User: The target is a DUF167 domain-containing protein from Ferroplasma sp.: MANYINVHVHRGKSGISPGKEWYDVYTMEPFENNRANRDIINQLSKYFNIDYRSIEIARGPTSRKKVIKIND

The starting nanobody, numbered sequentially along its chain, is: QVQLVESGGGLVQAGGSLRLSCAASGRTSRIFAMGWFRQAPGKEREFVAAIILNRGTTYYADSVKGRFTISRDNAKNTVYLQMNSLKPEDTAVYYCAAGSPGALPFSPESMGYWGQGTQVTVSS

Where do they meet?

Advisor: The binder's CDR1 and CDR2 loops meet a target helix at Lys46, Tyr47 and Phe48. CDR3 reaches the target's Asn3, Phe48 and the stretch from Gly19 to Tyr23. All structures and binding changes here are computed, not measured. Each mutant is compared with the template, the best design so far.

User: What does Ile52Val do to the binder?

Advisor: Ile52, in CDR2, has no steady target contact. The mutant is predicted to bind more tightly and becomes the template. Val52 grazes target Tyr47, while Pro101 gains packing against target Ile50 and Phe106 against target Pro18. The smaller side chain may let the loops settle closer.

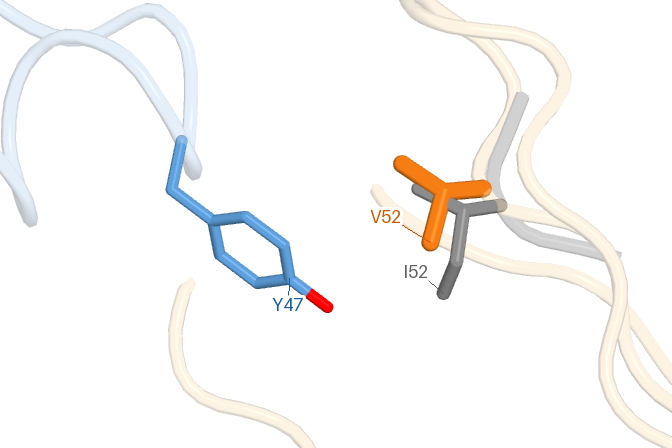
Ile52Val near target Tyr47, with the old side chain gray, the new one orange and target residues blue. Only one of the repeated predictions is pictured each time, with dashes for its possible hydrogen bonds; only those that persist from model to model count as bonds in the text.

User: And Phe106Gly + Ser107Asp?

Advisor: In CDR3, Phe106 lies against target Pro18, Gly19 and Lys20, and Ser107 brushes Lys20. Predicted affinity is lower. Gly106 makes no steady contact and Asp107 forms no salt bridge, so losing the ring probably outweighs small gains elsewhere.

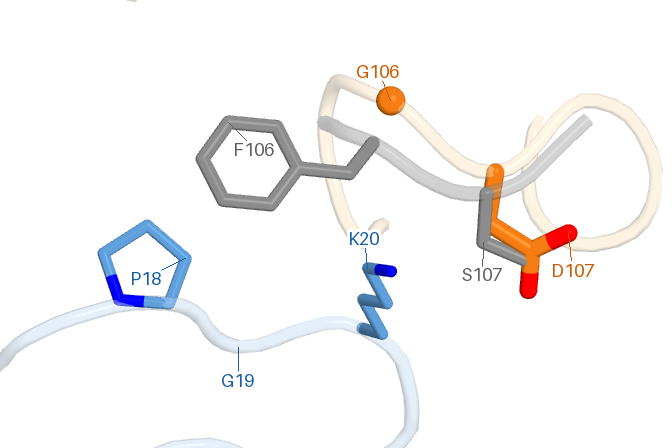
Phe106Gly + Ser107Asp beside target Pro18, Gly19 and Lys20.

User: What about Pro101Tyr + Leu104Gln?

Advisor: Pro101 hydrogen-bonds through its backbone to target Asn3 and rests on Phe48 and Ile50. Leu104 covers target Glu21, Trp22 and Tyr23. The mutant is predicted to bind far worse, with no reliable placement on the target. Either added bulk or added polarity could be responsible.

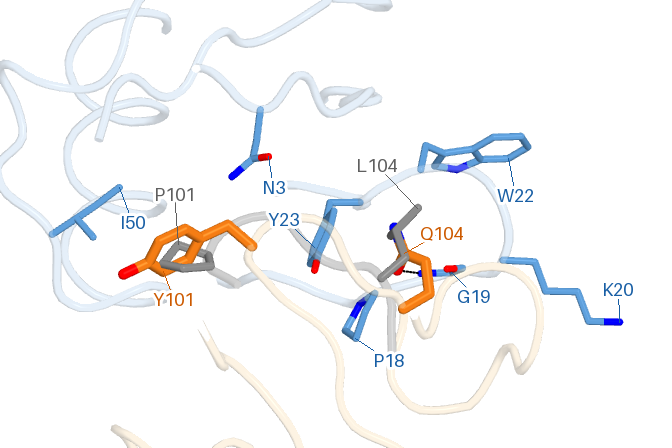
Pro101Tyr + Leu104Gln with target Asn3, Trp22, Tyr23 and Ile50.

User: What happens with Arg30Lys?

Advisor: Arg30, in CDR1, forms a salt bridge with target Asp72. Predicted affinity falls sharply, and the binding mode becomes uncertain. Lysine keeps the charge, so arginine's reach or forked hydrogen-bonding tip may matter.

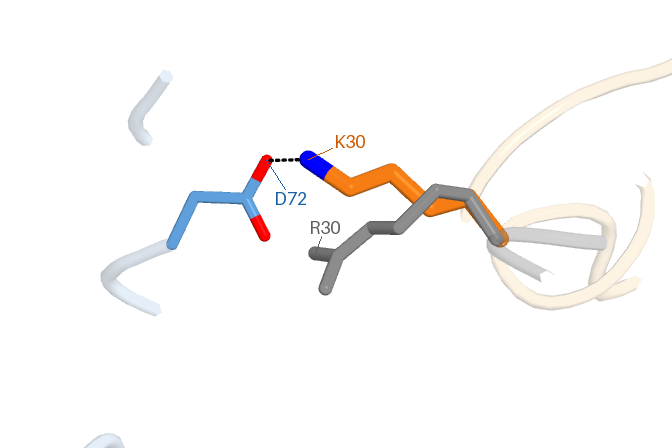
Arg30Lys near target Asp72.

User: And Pro101Ser?

Advisor: Pro101 links to target Asn3 and sits on Phe48 and Ile50. This mutant comes out far behind in the prediction, without a dependable pose. Serine probably gives up both nonpolar contact and loop stiffness.

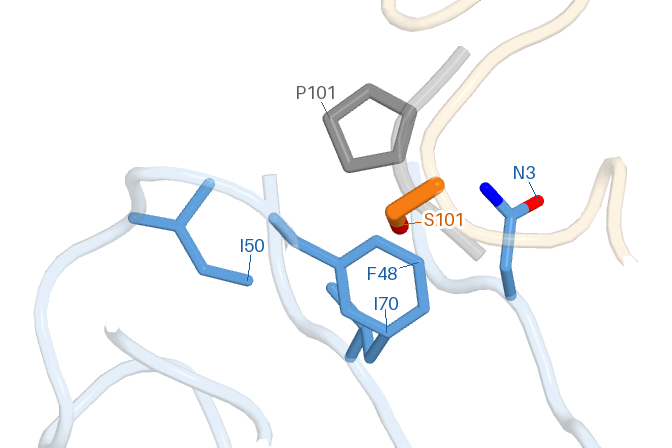
Pro101Ser laid onto the template's pose, with target Asn3, Phe48 and Ile50.

User: How does Phe32Leu + Phe106Tyr fare?

Advisor: Phe32, in CDR1, presses on target Tyr47 and Phe48, and Phe106 on Pro18 through Lys20. The mutant is predicted to bind much more weakly, and no clear arrangement emerges. The lost ring at 32 and the added hydroxyl at 106 cannot be judged separately.

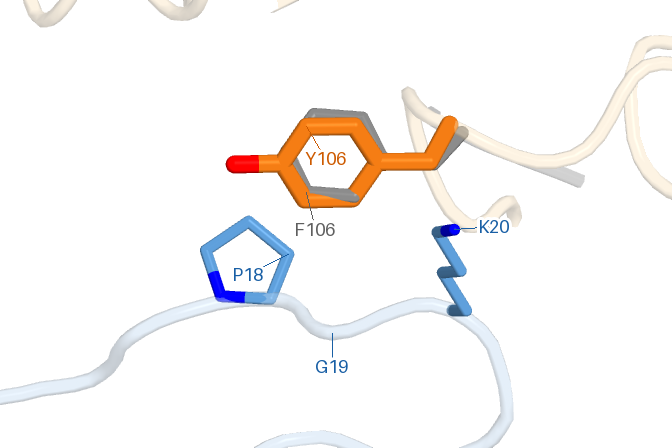
Phe106Tyr beside target Pro18, Gly19 and Lys20.

User: What does Gly102Pro do?

Advisor: Gly102, in CDR3, lightly touches target Ile5, Tyr23, Phe48 and Ile70. Predicted affinity is far lower, with no trustworthy pose. The spot may be too tight for a side chain, or need glycine's backbone freedom.

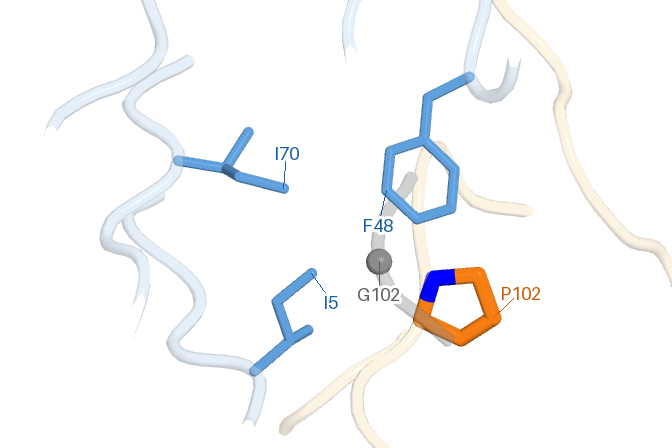
Gly102Pro among target Ile5, Phe48 and Ile70.

User: And Phe32Ala + Gly102Lys?

Advisor: Phe32 meets the target's helix, and Gly102 skims its hydrophobic patch. The mutant is predicted to bind far worse and cannot be placed reliably. Removing a ring and pushing a charge into that patch are both plausible causes.

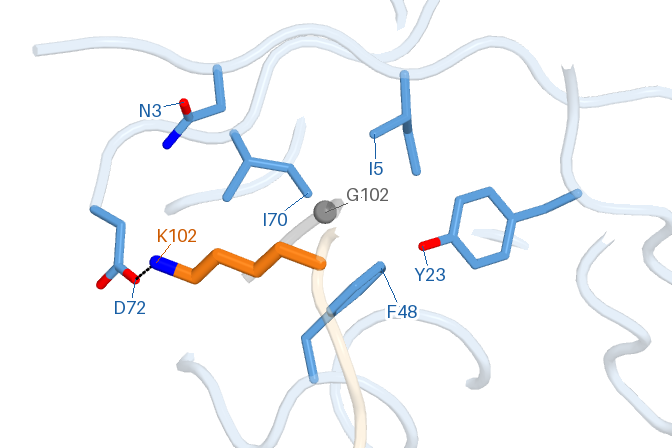
Gly102Lys among target Ile5, Tyr23, Phe48 and Ile70.

User: What about Gly102Asn + Ser107Ile?

Advisor: Gly102 borders that same patch, and Ser107 grazes target Lys20. The pair comes out far behind in the prediction, its pose unresolved. Crowding at 102 would fit, though Ile107 may contribute.

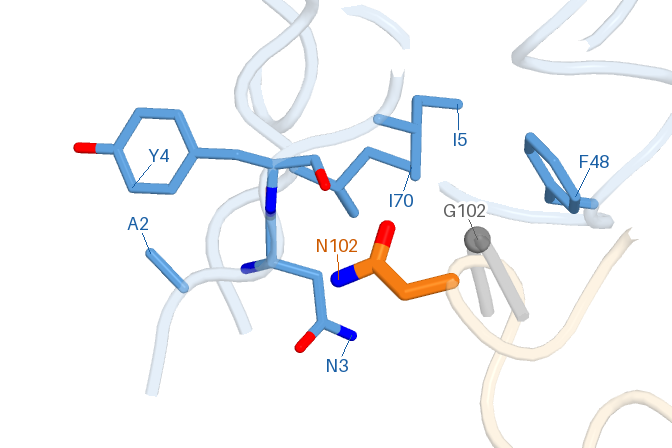
Gly102Asn laid onto the template's pose, with target Ile5, Phe48 and Ile70.

User: How does Val52Lys + Ser100His compare?

Advisor: Val52 brushes target Tyr47, and Ser100, in CDR3, hydrogen-bonds to target Asn3. The mutant is predicted to bind more weakly. Lys52 lies against Tyr47 and hydrogen-bonds to its backbone, but His100 has no steady contact. The lost bond may matter more than the new one.

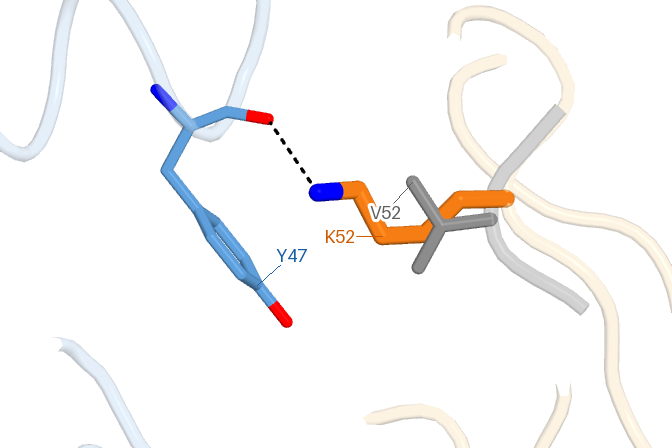
Val52Lys beside target Tyr47.

User: And Arg30Leu?

Advisor: Arg30 pairs with target Asp72. Predicted affinity is much lower, and the placement is uncertain. Leucine cannot form the salt bridge, which, alongside the lysine result, suggests a need for arginine itself.

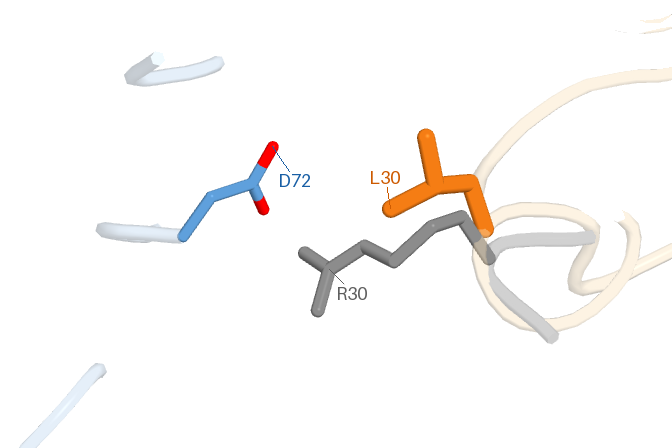
Arg30Leu laid onto the template's pose, near target Asp72.

User: What does Leu104Lys do?

Advisor: Leu104 nestles against target Glu21, Trp22 and Tyr23. The mutant is predicted to bind far more weakly, with no convincing pose. Despite the nearby glutamate, this partly aromatic surface seems to prefer a nonpolar partner.

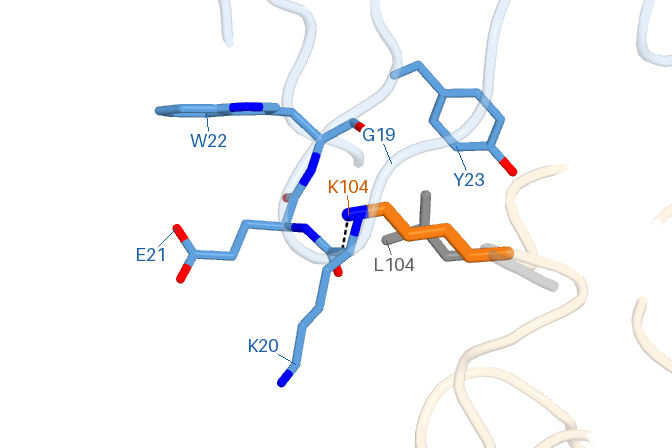
Leu104Lys beside target Glu21, Trp22 and Tyr23.

User: And Pro101Arg + Phe106Trp?

Advisor: Pro101 contacts target Asn3, Phe48 and Ile50, and Phe106 spans Pro18 to Lys20. The mutant is predicted to bind worse. Arg101 keeps those contacts, adding a salt bridge to Asp72 and a hydrogen bond to Phe48's backbone, while Trp106 retains only Gly19. Poorer fit at 106 or lost proline stiffness may outweigh the additions.

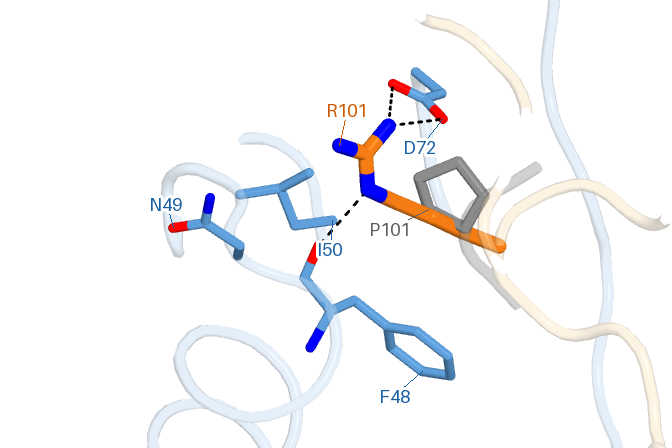
Pro101Arg with target Phe48, Ile50 and Asp72.

User: What about Ala33Val + Ser107Ala?

Advisor: Ala33, in CDR1, has no steady target contact, and Ser107 skims target Lys20. Predicted affinity is higher, and both mutations enter the template. The new residues touch the target no more than the old. Binder Asn54 gains a hydrogen bond to target Tyr47's backbone, while Phe106 loses Lys20. The benefit may be indirect, through loop shape.

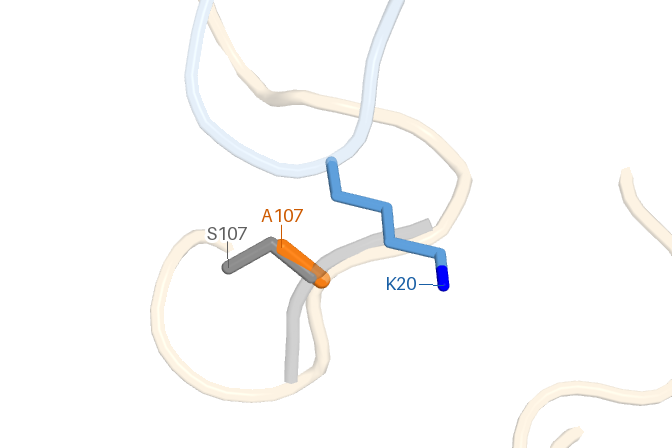
Ser107Ala near target Lys20.

User: And Arg30Glu + Gly102Leu?

Advisor: In this template Arg30 only grazes target Asp72, and Gly102 still borders the hydrophobic patch. The mutant is predicted to bind much worse and has no reliable pose. Charge repulsion at 30 or crowding at 102 could explain it.

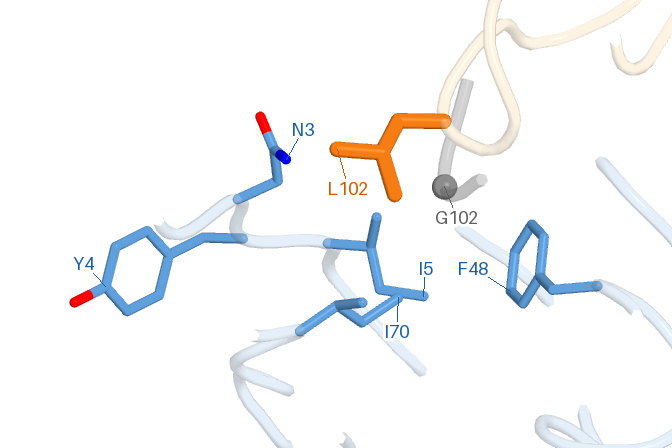
Gly102Leu among target Ile5, Phe48 and Ile70.

User: How does Thr57Asp + Met111Tyr fare?

Advisor: Neither Thr57, in CDR2, nor Met111, in CDR3, steadily contacts the target. The pair comes out ahead in the prediction and joins the template. Asp57 brushes target Tyr47, Tyr111 makes no steady contact, and Phe106 regains Lys20. Meanwhile Asn54 loses packing on target Asn49, and Tyr59 a hydrogen bond to Tyr47. These contacts do not explain the gain.

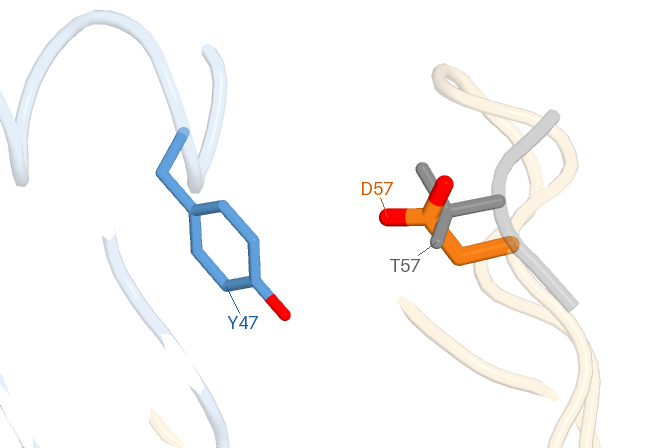
Thr57Asp near target Tyr47.

User: What happens with Gly102Met + Phe106Leu?

Advisor: Gly102 skims the hydrophobic patch, and Phe106 covers target Pro18 to Lys20. Predicted affinity is far lower. Met102 packs against target Asn3 and Ile70, but Pro101 loses its Asn3 bond and Ile50 contact, and Leu106 misses Pro18. Methionine may wedge the loop away.

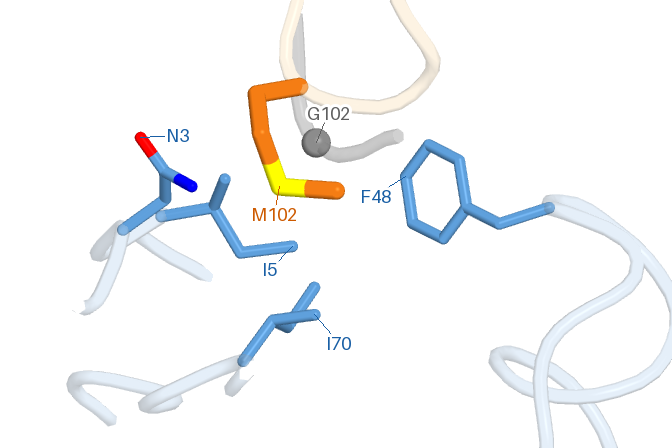
Gly102Met among target Asn3, Ile5, Phe48 and Ile70.

User: And Arg55Met + Pro105Tyr?

Advisor: Arg55, in CDR2, leans on target Tyr47, and Pro105, in CDR3, on target Pro18. The mutant is predicted to bind much more weakly. Both replacements keep those contacts, and Asn54 gains a bond to target Lys46's backbone, but Phe106 loses Pro18. Tyr105 may displace its neighbor, though the lost charge could also count.

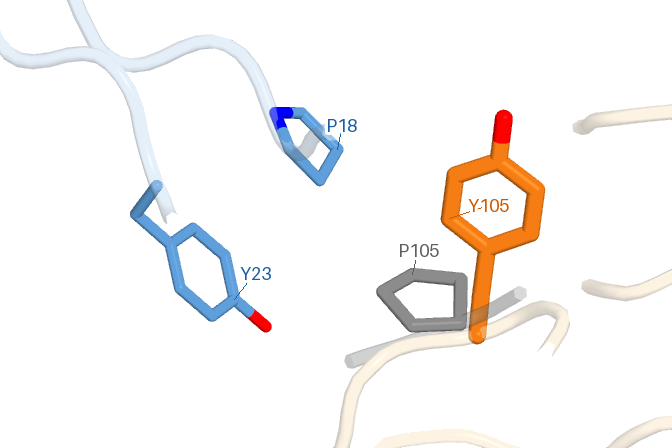
Pro105Tyr with target Pro18 and Tyr23.

User: What about Tyr59Ile + Pro105Val?

Advisor: Tyr59, in CDR2, and Pro105 both rest on target Pro18. The mutant comes out behind in the prediction. Both new residues still reach Pro18, and Asn54 gains packing on target Asn49, so the contacts leave the drop unexplained.

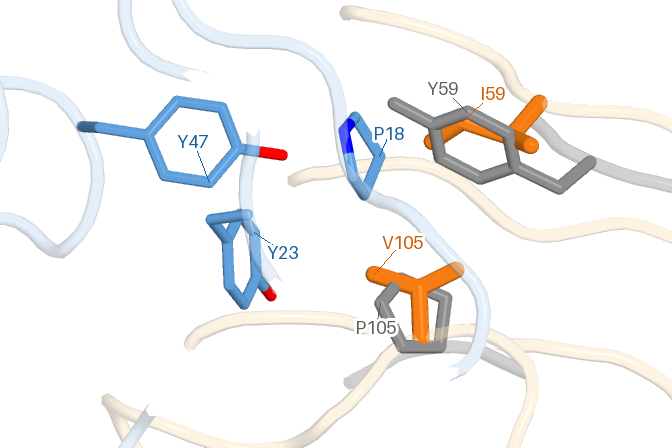
Tyr59Ile + Pro105Val with target Pro18, Tyr23 and Tyr47.

User: Which design is best overall?

Advisor: The one carrying Ala33Val + Ile52Val + Thr57Asp + Ser107Ala + Met111Tyr is predicted to bind far more tightly than the start, with a confidently modelled interface: QVQLVESGGGLVQAGGSLRLSCAASGRTSRIFVMGWFRQAPGKEREFVAAIVLNRGDTYYADSVKGRFTISRDNAKNTVYLQMNSLKPEDTAVYYCAAGSPGALPFAPESYGYWGQGTQVTVSS

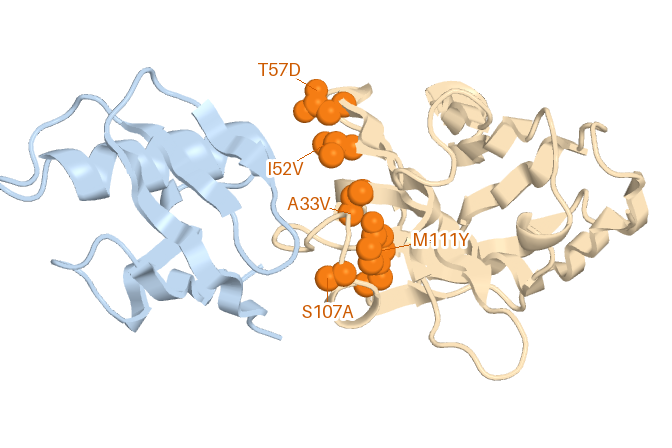
The final complex, with the target pale blue, the binder pale orange and the changed side chains as orange spheres.

User: What does this target want from a binder?

Advisor: The predictions favor a conserved CDR3 core: Ser100 bonding to target Asn3, rigid Pro101 on Phe48 and Ile50, tiny Gly102 at the hydrophobic patch, Ala103's backbone bonding to Tyr23, and nonpolar Leu104 on Glu21 to Tyr23. They favor arginine at 30, near target Asp72. They also favor keeping Phe32, Asn54 and Arg55 against the target's helix, and Tyr59, Pro105 and Phe106 around target Pro18, although these were changed only in pairs or, for Asn54, not at all.

They disfavor any side chain tried at 102, polar replacements at 104, and trading away Pro101 or Arg30. The predicted gains all come from positions with little or no direct target contact.